# Side-chain substitutions in a minibinder against a carboxymuconolactone decarboxylase protein

The starting design was a 90-residue minibinder that set three helices and a loop against its target, a carboxymuconolactone decarboxylase protein. Every structure and outcome here came from computational prediction, and none was confirmed by experiment.

Target sequence: MKESTITKSPCPPMSEEDWPTEITDMKAGFAGGLNVYRTMAHHPALLKAWAPLRQHIVIDNALGAVRSELVILRAAHRMGSPYEWAHHVSRARALGISDTRISAMRGSPEGEDGLIARAVDALFDASRLPLDVENEVSDAMGRQATFDLIATVGFYTILGFILMTYDTPIDEAVEREFATRPI

Starting binder sequence: MTPFERYFELLVEKAAEDALRDYQGSGISDEKMNDKIPSYVLEALQQMPYEEIGITMEQGQEYIQENYDDIAADVLALFKKLDAEAAAAQ

Predicted structure:
């Protein structure tokens, strides 16, 4: 079972040579640079529709870079997504988030990190933020950030389903770095 | 040119070009662009040609941490230069 999935993915990351002509303009941007989007490129209309949401979630969100990465790390842990975990460990490290703090997102971290973990868990466990959790997140970060927490979890859940359905390989540089210091 | 000088140059170029692709002609303020630059730098980090440059991604991560203010300043400056050049070519 696993061997056929690993060796015979029906949608391997799209190569530069096979890049769909209808999304030629996207190759130089976010879509051509990472295996997750090179996998989504098998469906160009989806990738086009994805782009404006991705702009908001990745670049323009109300959470900011640090909180966003912590949300994603918790979501990746809940999904069991090795791709998302390794890539977002790499990004968190670049932000100066210690390996201890990153690893704690798989457990019960304290303070605001714990609030983020509880909020993400509630979305996975109950498909909602309980109103006390919603109030805590909104009081700490603002209500627009609460919406962006929810949207970020959804965004990366969709990517996680795609990644795991097609056994999308971790990008080579990220995989090498992660192997050097796994967490 | 040292590997880290090449890394700096390529990282800044990629981040600024991605920002230009998204914000060319938008009139975005320096303050608002600075808020986004960490995200553009993180995107560029994962796409650098590490083997050609001769550093590891871990070395790149440490370099960004240690030099972030210089990187961010140059990303903003290059974005503004390219944005102004695009406007002048219109």
């Amino acid at each position: 079972m696993k061997e056929s999935t690993i060796t015979k993915s029906p949608c391997p990351p799209m190569s530069e040579e096979d890049w769909p002509t209808e999304i030629t303009d996207m190759k130089a941007g976010f879509a051509g640079g990472l295996n997750v989007y090179r996998t989504m490129a098998h469906h160009p209309a989806l990738l086009k529709a994805w782009a404006p949401l991705r702009q908001h979630i990745v670049i323009d969100n109300a959470l900011g870079a640090v909180r966003s990465e912590l949300v994603i790390l918790r979501a990746a842990h809940r999904m069991g997504s090795p791709y998302e975990w390794a890539h977002h460990v790499s990004r968190a490290r670049a932000l100066g988030i210690s390996d201890t703090r990153i690893s704690a997102m798989r457990g019960s971290p304290e303070g605001e990190d714990g609030l983020i973990a509880r909020a993400v868990d509630a979305l996975f466990d109950a498909s909602r933020l309980p109103l006390d959790v919603e109030n805590e997140v909104s009081d700490a970060m603002g209500r627009q950030a609460t919406f962006d927490l929810i949207a970020t979890v959804g965004f990366y859940t969709i990517l996680g389903f795609i990644l795991m359905t097609y056994d999308t390989p971790i990008d080579e540089a990220v995989e090498r770095e992660f192997a050097t210091r796994p967490i | 040119m040292t590997p880290f000088e090449r890394y700096f140059e390529l990282l800044v170029e990629k981040a600024a070009e991605d920002a230009l692709r998204d914000y060319q002609g938008s009139g975005i303020s320096d303050e608002k662009m600075n808020d986004k630059i960490p995200s553009y730098v993180l995107e560029a980090l994962q796409q650098m040609p590490y083997e050609e440059i001769g550093i590891t991604m871990e070395q790149g991560q440490e370099y960004i941490q240690e030099n972030y203010d210089d990187i961010a300043a140059d990303v903003l400056a290059l974005f503004k230069k390219l944005d102004a050049e695009a406007a002048a070519a219109q």

Binder helix 1 lay against target Ala28, Gly29, Gln55 and Asp60. Helix 2 met the target's hydrophobic Ile59 and Leu95 and its basic Arg54 and Arg91. The loop and helix 3 reached the target helix bearing Ala173 to Glu177, and helix 3 also ran along target Ser90 to Gly96.

Substitutions always refer to the binder. Each mutant was built on, and compared with, the best design so far, called the reference.

## 1. Glu51Asp

Given Glu51Asp, the mutant was expected to roughly equal the starting design in binding. Both acids formed a salt bridge from the loop to target Arg176, so the shorter reach apparently sufficed. The starting design remained the reference.

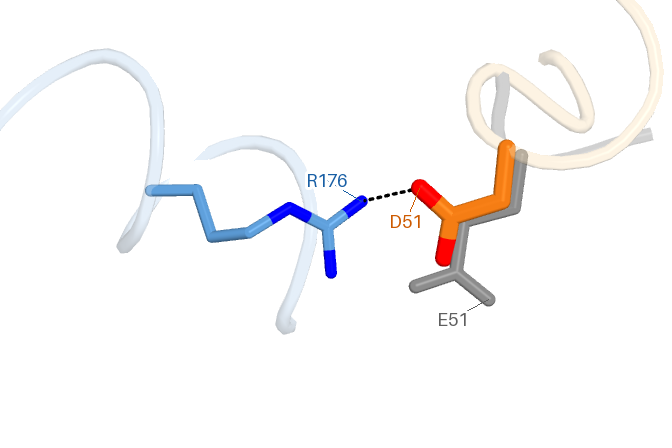
Glu51Asp beside target Arg176, with the old side chain in gray, the new one in orange and the target in blue. The close-ups each come from a single predicted structure, whose polar contacts are dashed; the text counts only contacts that most of the models share.

## 2. Lys36Leu + Tyr40Ala

For Lys36Leu + Tyr40Ala, binding was predicted to fall steeply. Binder Lys36 had paired with target Asp60, Tyr40 had hydrogen-bonded to target Gln55, and both had rested on target Ile59. The mutant could not be placed reliably. Losing a charge and an aromatic ring probably undermined this patch, though their shares were not separable.

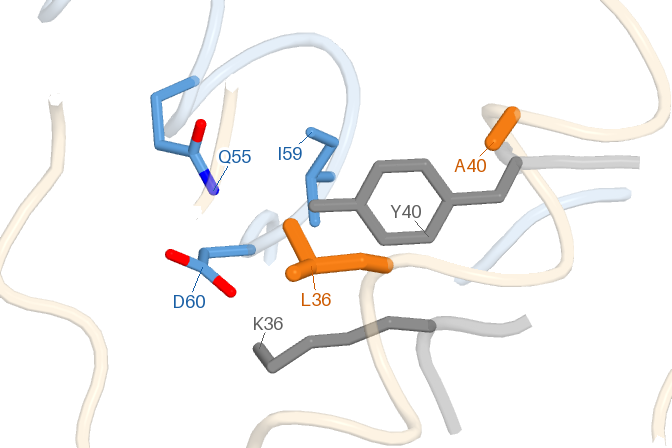
Lys36Leu + Tyr40Ala with target Gln55, Ile59 and Asp60.

## 3. Tyr23Phe + Leu42Phe

The prediction for Tyr23Phe + Leu42Phe was greatly impaired binding, with no dependable arrangement of the complex. Binder Tyr23 had hydrogen-bonded to target Gln55 and Asp60, while Leu42 had nestled against target Arg91 and Leu95. The missing hydroxyl, the added bulk at position 42, or both could have been responsible.

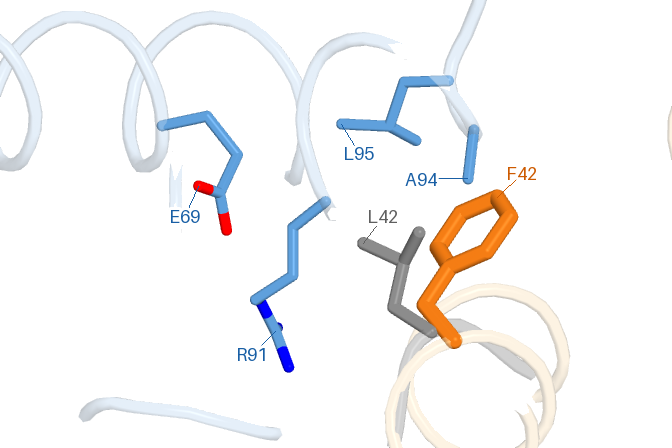
Leu42Phe with target Glu69, Arg91, Ala94 and Leu95.

## 4. Tyr40Ile

With Tyr40Ile, the mutant was expected to fall far short of the reference in binding. Isoleucine lost the hydrogen bond to target Gln55 and only grazed target Ile59, while binder Arg21 and Met57 also lost contacts. Hydrophobicity alone seemed a poor replacement for tyrosine's reach and polar tip.

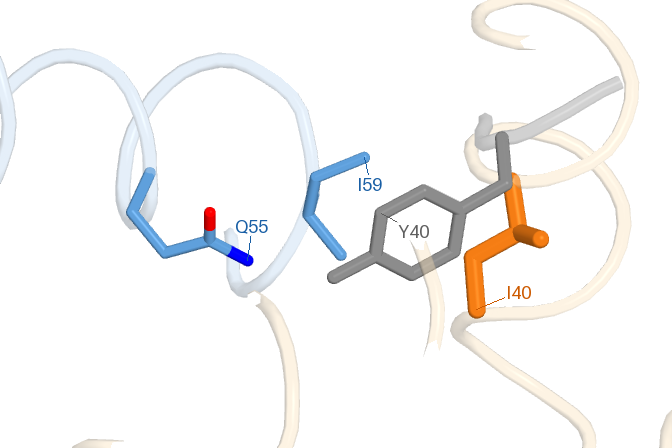
Tyr40Ile with target Gln55 and Ile59.

## 5. Gln61Lys

For Gln61Lys, the model expected binding to fall. On helix 3, lysine kept the hydrogen bonds to target Ser90 and formed a salt bridge with target Glu177, but no longer lay snugly against that residue or target Arg93. Binder Arg21 and Tyr23 lost contacts too. The new charge pair apparently did not repay the loss of glutamine's fit.

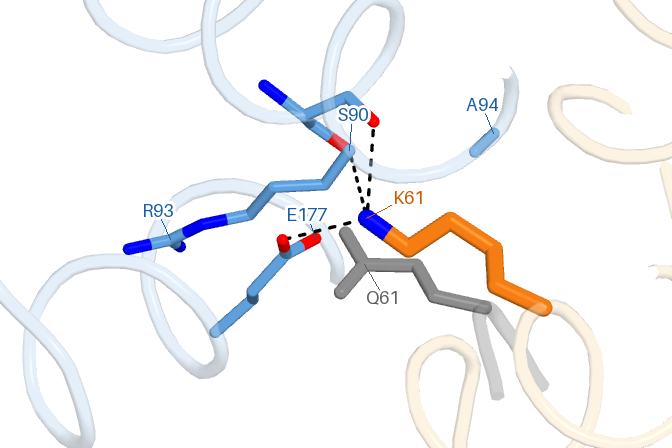
Gln61Lys with target Ser90, Arg93, Ala94 and Glu177.

## 6. Glu43Asp + Gln46Ile

The computed result for Glu43Asp + Gln46Ile was greatly improved binding, and this mutant became the reference. On helix 2, Asp43 preserved the salt bridges to target Arg54 and Arg91. Ile46 gave up glutamine's hydrogen bond to the backbone of target His87, kept contact with target Val174 and reached target Leu34.

A shorter acid has less flexibility to lose on binding, and isoleucine suits nonpolar neighbours. Either effect might have helped, but the substitutions were not tested separately.

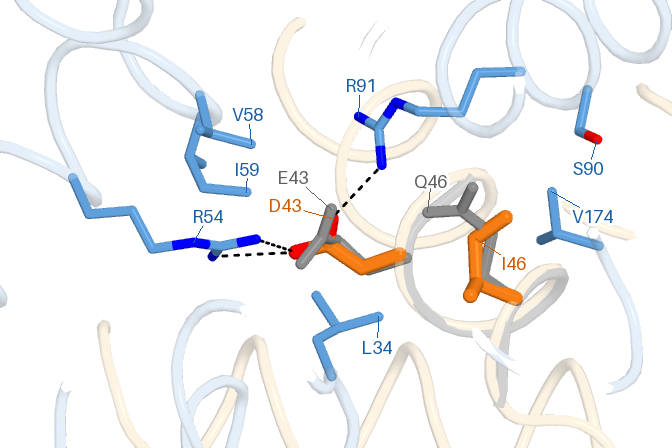
Glu43Asp + Gln46Ile among target residues including Leu34, Arg54, Arg91 and Val174.

## 7. Ile46Met

Given Ile46Met, the mutant was expected to bind about as well as the new reference. Methionine leaned on target His87, Ser90 and Arg91 in place of Leu34 and Val174, which suggested an even trade of one surface for another. Ile46 was retained.

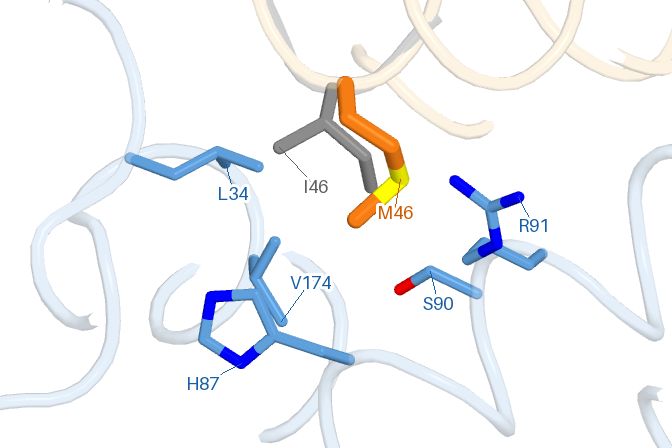
Ile46Met with target Leu34, His87, Ser90, Arg91 and Val174.

## 8. Asp22Glu

For Asp22Glu, binding was predicted to rise, and the substitution joined the reference. Both acids lay against target Gln55 from helix 1. That glutamine gained a hydrogen bond with binder Tyr40 and lost one with binder Tyr23. The longer side chain may have favored this rearrangement, although the contacts did not clearly explain the gain.

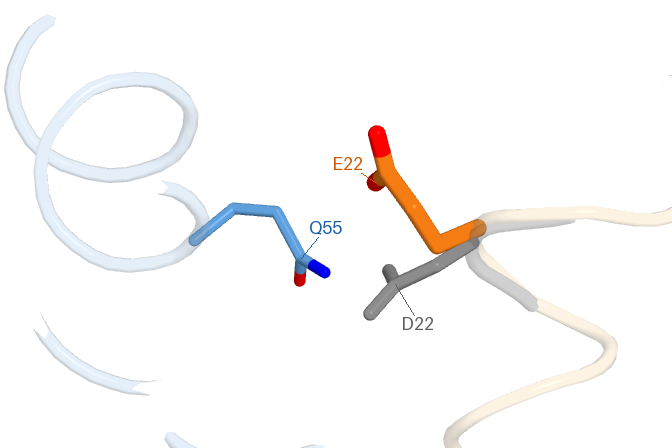
Asp22Glu with target Gln55.

## 9. Ile46Met

The prediction for Ile46Met, now alongside Glu22, was essentially unaltered binding. Methionine again left target Leu34 and Val174 for His87 and Ser90. Binder Lys14 and Gln47 gained hydrogen bonds to the target backbone without evident benefit, and the reference stood.

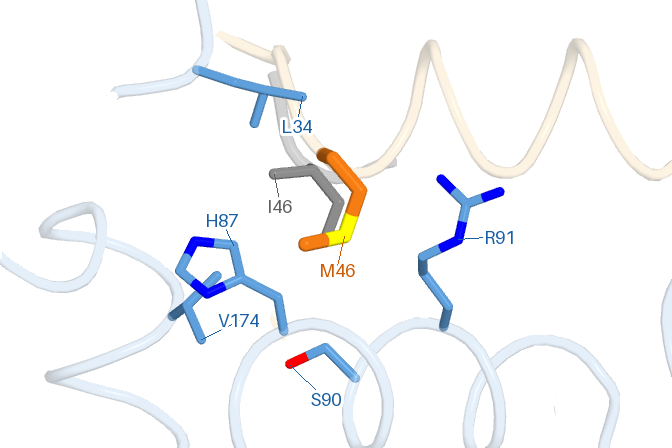
Ile46Met among target Leu34, His87, Ser90, Arg91 and Val174.

## 10. Glu51Asp

With Glu51Asp in the updated background, the mutant was expected to roughly match the reference in binding. Aspartate kept the salt bridge to target Arg176 and no longer sat close to the like-charged target Glu172. That repulsion seemed to matter little, and Glu51 stayed.

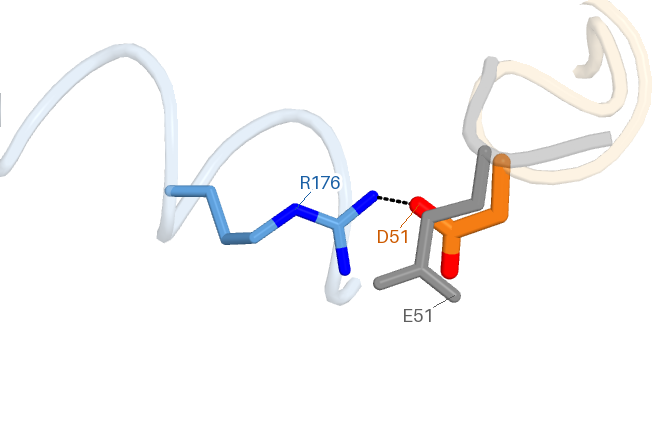
Glu51Asp with target Arg176.

## 11. Leu42Tyr

For Leu42Tyr, the model expected binding to drop sharply. Tyrosine still touched target Arg91 but exchanged target Leu95 for Ala94, and binder Ile46 lost contact with target Arg91 and Val174. The ring probably fitted poorly in a space suited to leucine, a reading consistent with the earlier mutant containing Phe42.

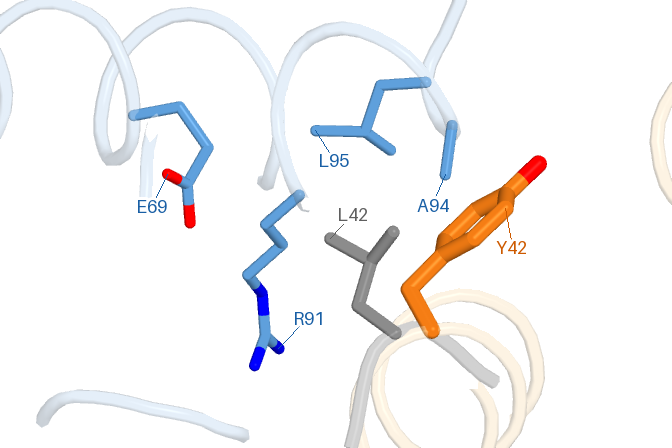
Leu42Tyr with target Glu69, Arg91, Ala94 and Leu95.

## 12. Lys14Leu

The computed result for Lys14Leu was little change in binding. Lysine had hydrogen-bonded from helix 1 to the backbone of target Ala28, whereas leucine found no lasting partner. This bond to a target loop appeared dispensable, but the substitution offered no gain and was not kept.

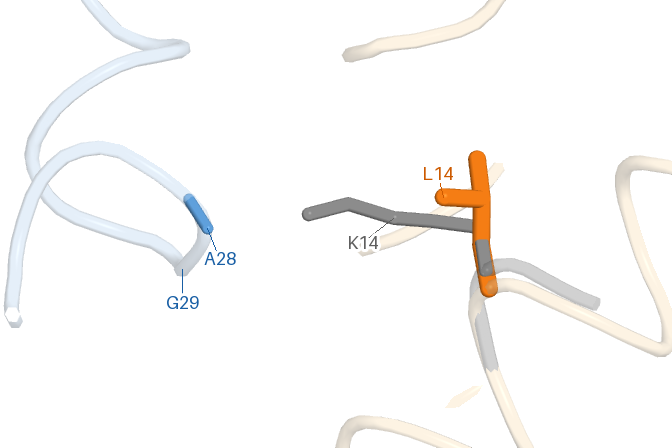
Lys14Leu with target Ala28 and Gly29.

## 13. Glu58His

Given Glu58His, predicted binding stayed about level with the reference. On helix 3, histidine replaced the salt bridge to target Arg181 with a hydrogen bond and still lay against it, while binder Gln61 lost its bond to that arginine. A negative charge seemed optional here. Glu58 was retained.

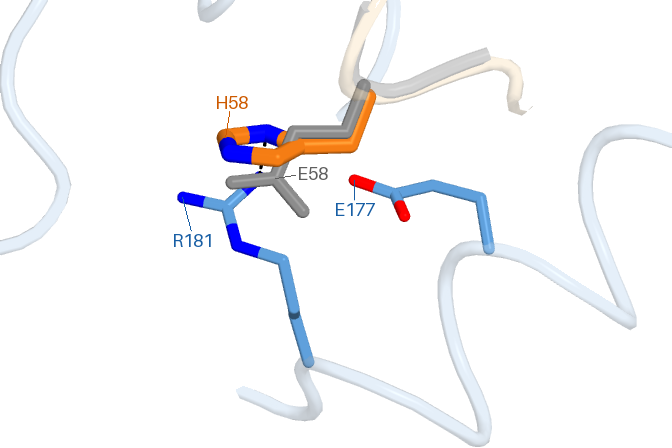
Glu58His with target Glu177 and Arg181.

## 14. Ile46Met + Glu51Asp

For Ile46Met + Glu51Asp, binding was expected to hold. Met46 again settled against target His87, Ser90 and Arg91, and Asp51 paired with target Arg176. Two individually neutral substitutions stayed neutral together, leaving the reference unchanged.

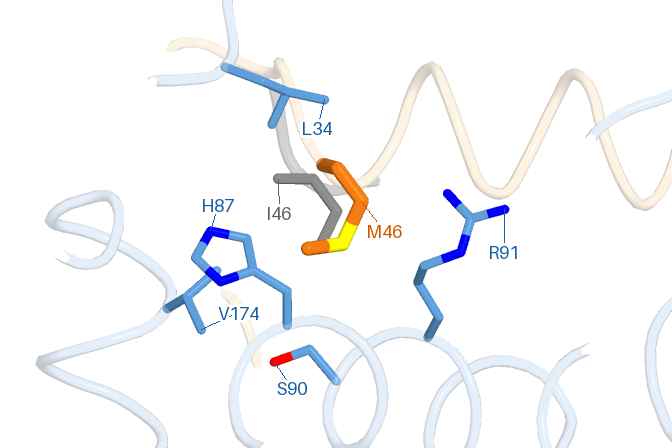
Ile46Met in the double mutant, with target Leu34, His87, Ser90, Arg91 and Val174.

## 15. Asp43Gln

The prediction for Asp43Gln was impaired binding. Aspartate had formed salt bridges with target Arg54 and Arg91, but neutral glutamine managed only a hydrogen bond to Arg54. Since glutamate had also engaged both arginines, negative charge was the likely requirement.

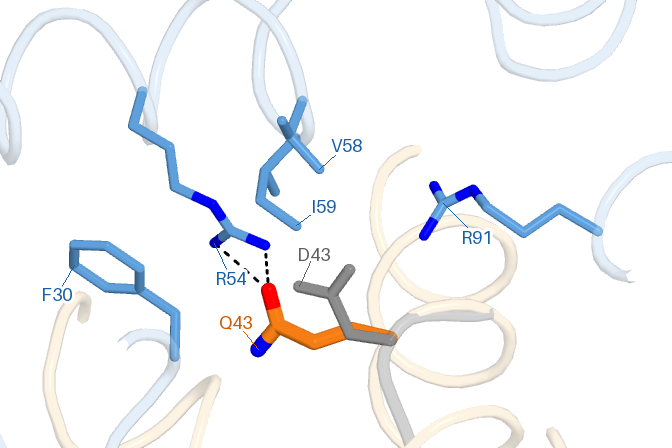
Asp43Gln with target Phe30, Arg54, Val58, Ile59 and Arg91.

## 16. Gln47Met

With Gln47Met, the mutant was expected to bind much like the reference. Glutamine had touched target Gly33 from helix 2, and methionine added target Phe30 and Leu34. The contacts did not reveal why this wider hydrophobic footprint brought no gain. Gln47 stayed.

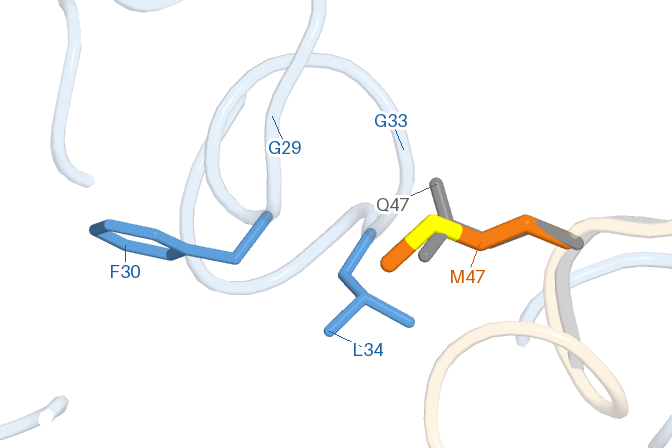
Gln47Met with target Gly29, Phe30, Gly33 and Leu34.

## 17. Arg21Gln + Leu42Arg

For Arg21Gln + Leu42Arg, binding was predicted to fall greatly, and the binder's placement became uncertain. Arg21 had touched target Ala28, and Leu42 had sat against target Arg91 and Leu95. A long, positive side chain beside target Arg91 was a plausible cause, though a contribution from Arg21Gln could not be excluded.

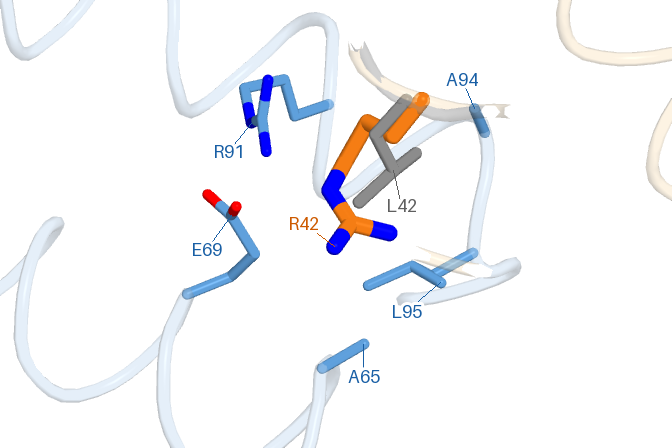
Leu42Arg, laid onto the earlier design's pose, with target Ala65, Glu69, Arg91, Ala94 and Leu95.

## 18. Glu22Asn + Met57Tyr

The computed result for Glu22Asn + Met57Tyr was weaker binding. Both positions kept their neighbours, and each added a hydrogen bond, Asn22 to target Gln55 and Tyr57 to target Ser90. However, binder Arg21, Ile46 and Tyr50 lost contact with target Ala28, Arg91 and Ala173, respectively. These losses may have outweighed the new bonds, but neither substitution could be singled out.

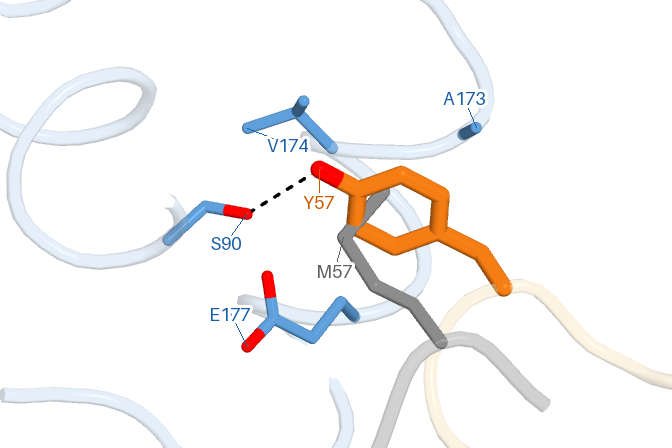
Met57Tyr with target Ser90, Ala173, Val174 and Glu177.

## The final design

The best design overall was mutant 8, carrying Asp22Glu + Glu43Asp + Gln46Ile. It was predicted to bind far better than the starting design, with a confidently modelled interface.

Final binder sequence: MTPFERYFELLVEKAAEDALREYQGSGISDEKMNDKIPSYVLDALIQMPYEEIGITMEQGQEYIQENYDDIAADVLALFKKLDAEAAAAQ

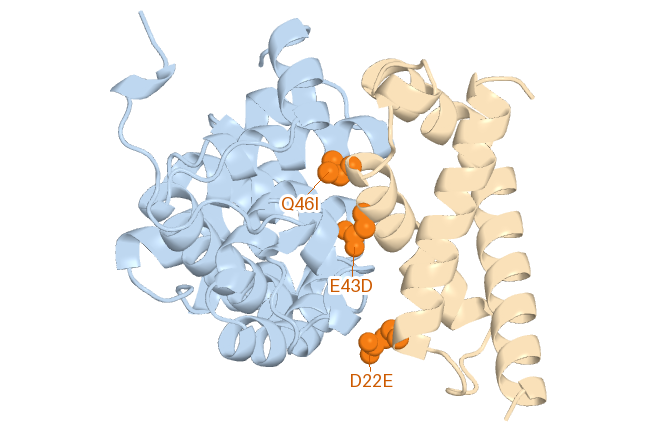
The whole final complex, with the target in pale blue, the binder in pale orange and the side chains that differ from the start as orange spheres.

## What the predictions favored against this target

Binder helix 2 appeared to carry the interface. The predictions favored tyrosine at position 40 against target Gln55 and Ile59, leucine at 42 against target Arg91 and Leu95, and an acid at 43 to engage target Arg54 and Arg91. The best combination paired Asp43 with a hydrophobic residue at 46, where isoleucine and methionine served about equally.

On the other helices, glutamate was preferred to aspartate at 22, and glutamine to lysine at 61. Binder Arg21, Tyr23, Lys36 and Met57 changed only in unfavorable pairs, so keeping them was the cautious choice. Positions 14, 47, 51 and 58 tolerated the alternatives tried.

The predictions argued against aromatic residues, and probably arginine, at 42, smaller nonpolar residues at 40, and loss of the charge at 43. Extra hydrogen bonds or salt bridges did not improve predicted binding when close packing was lost along the way.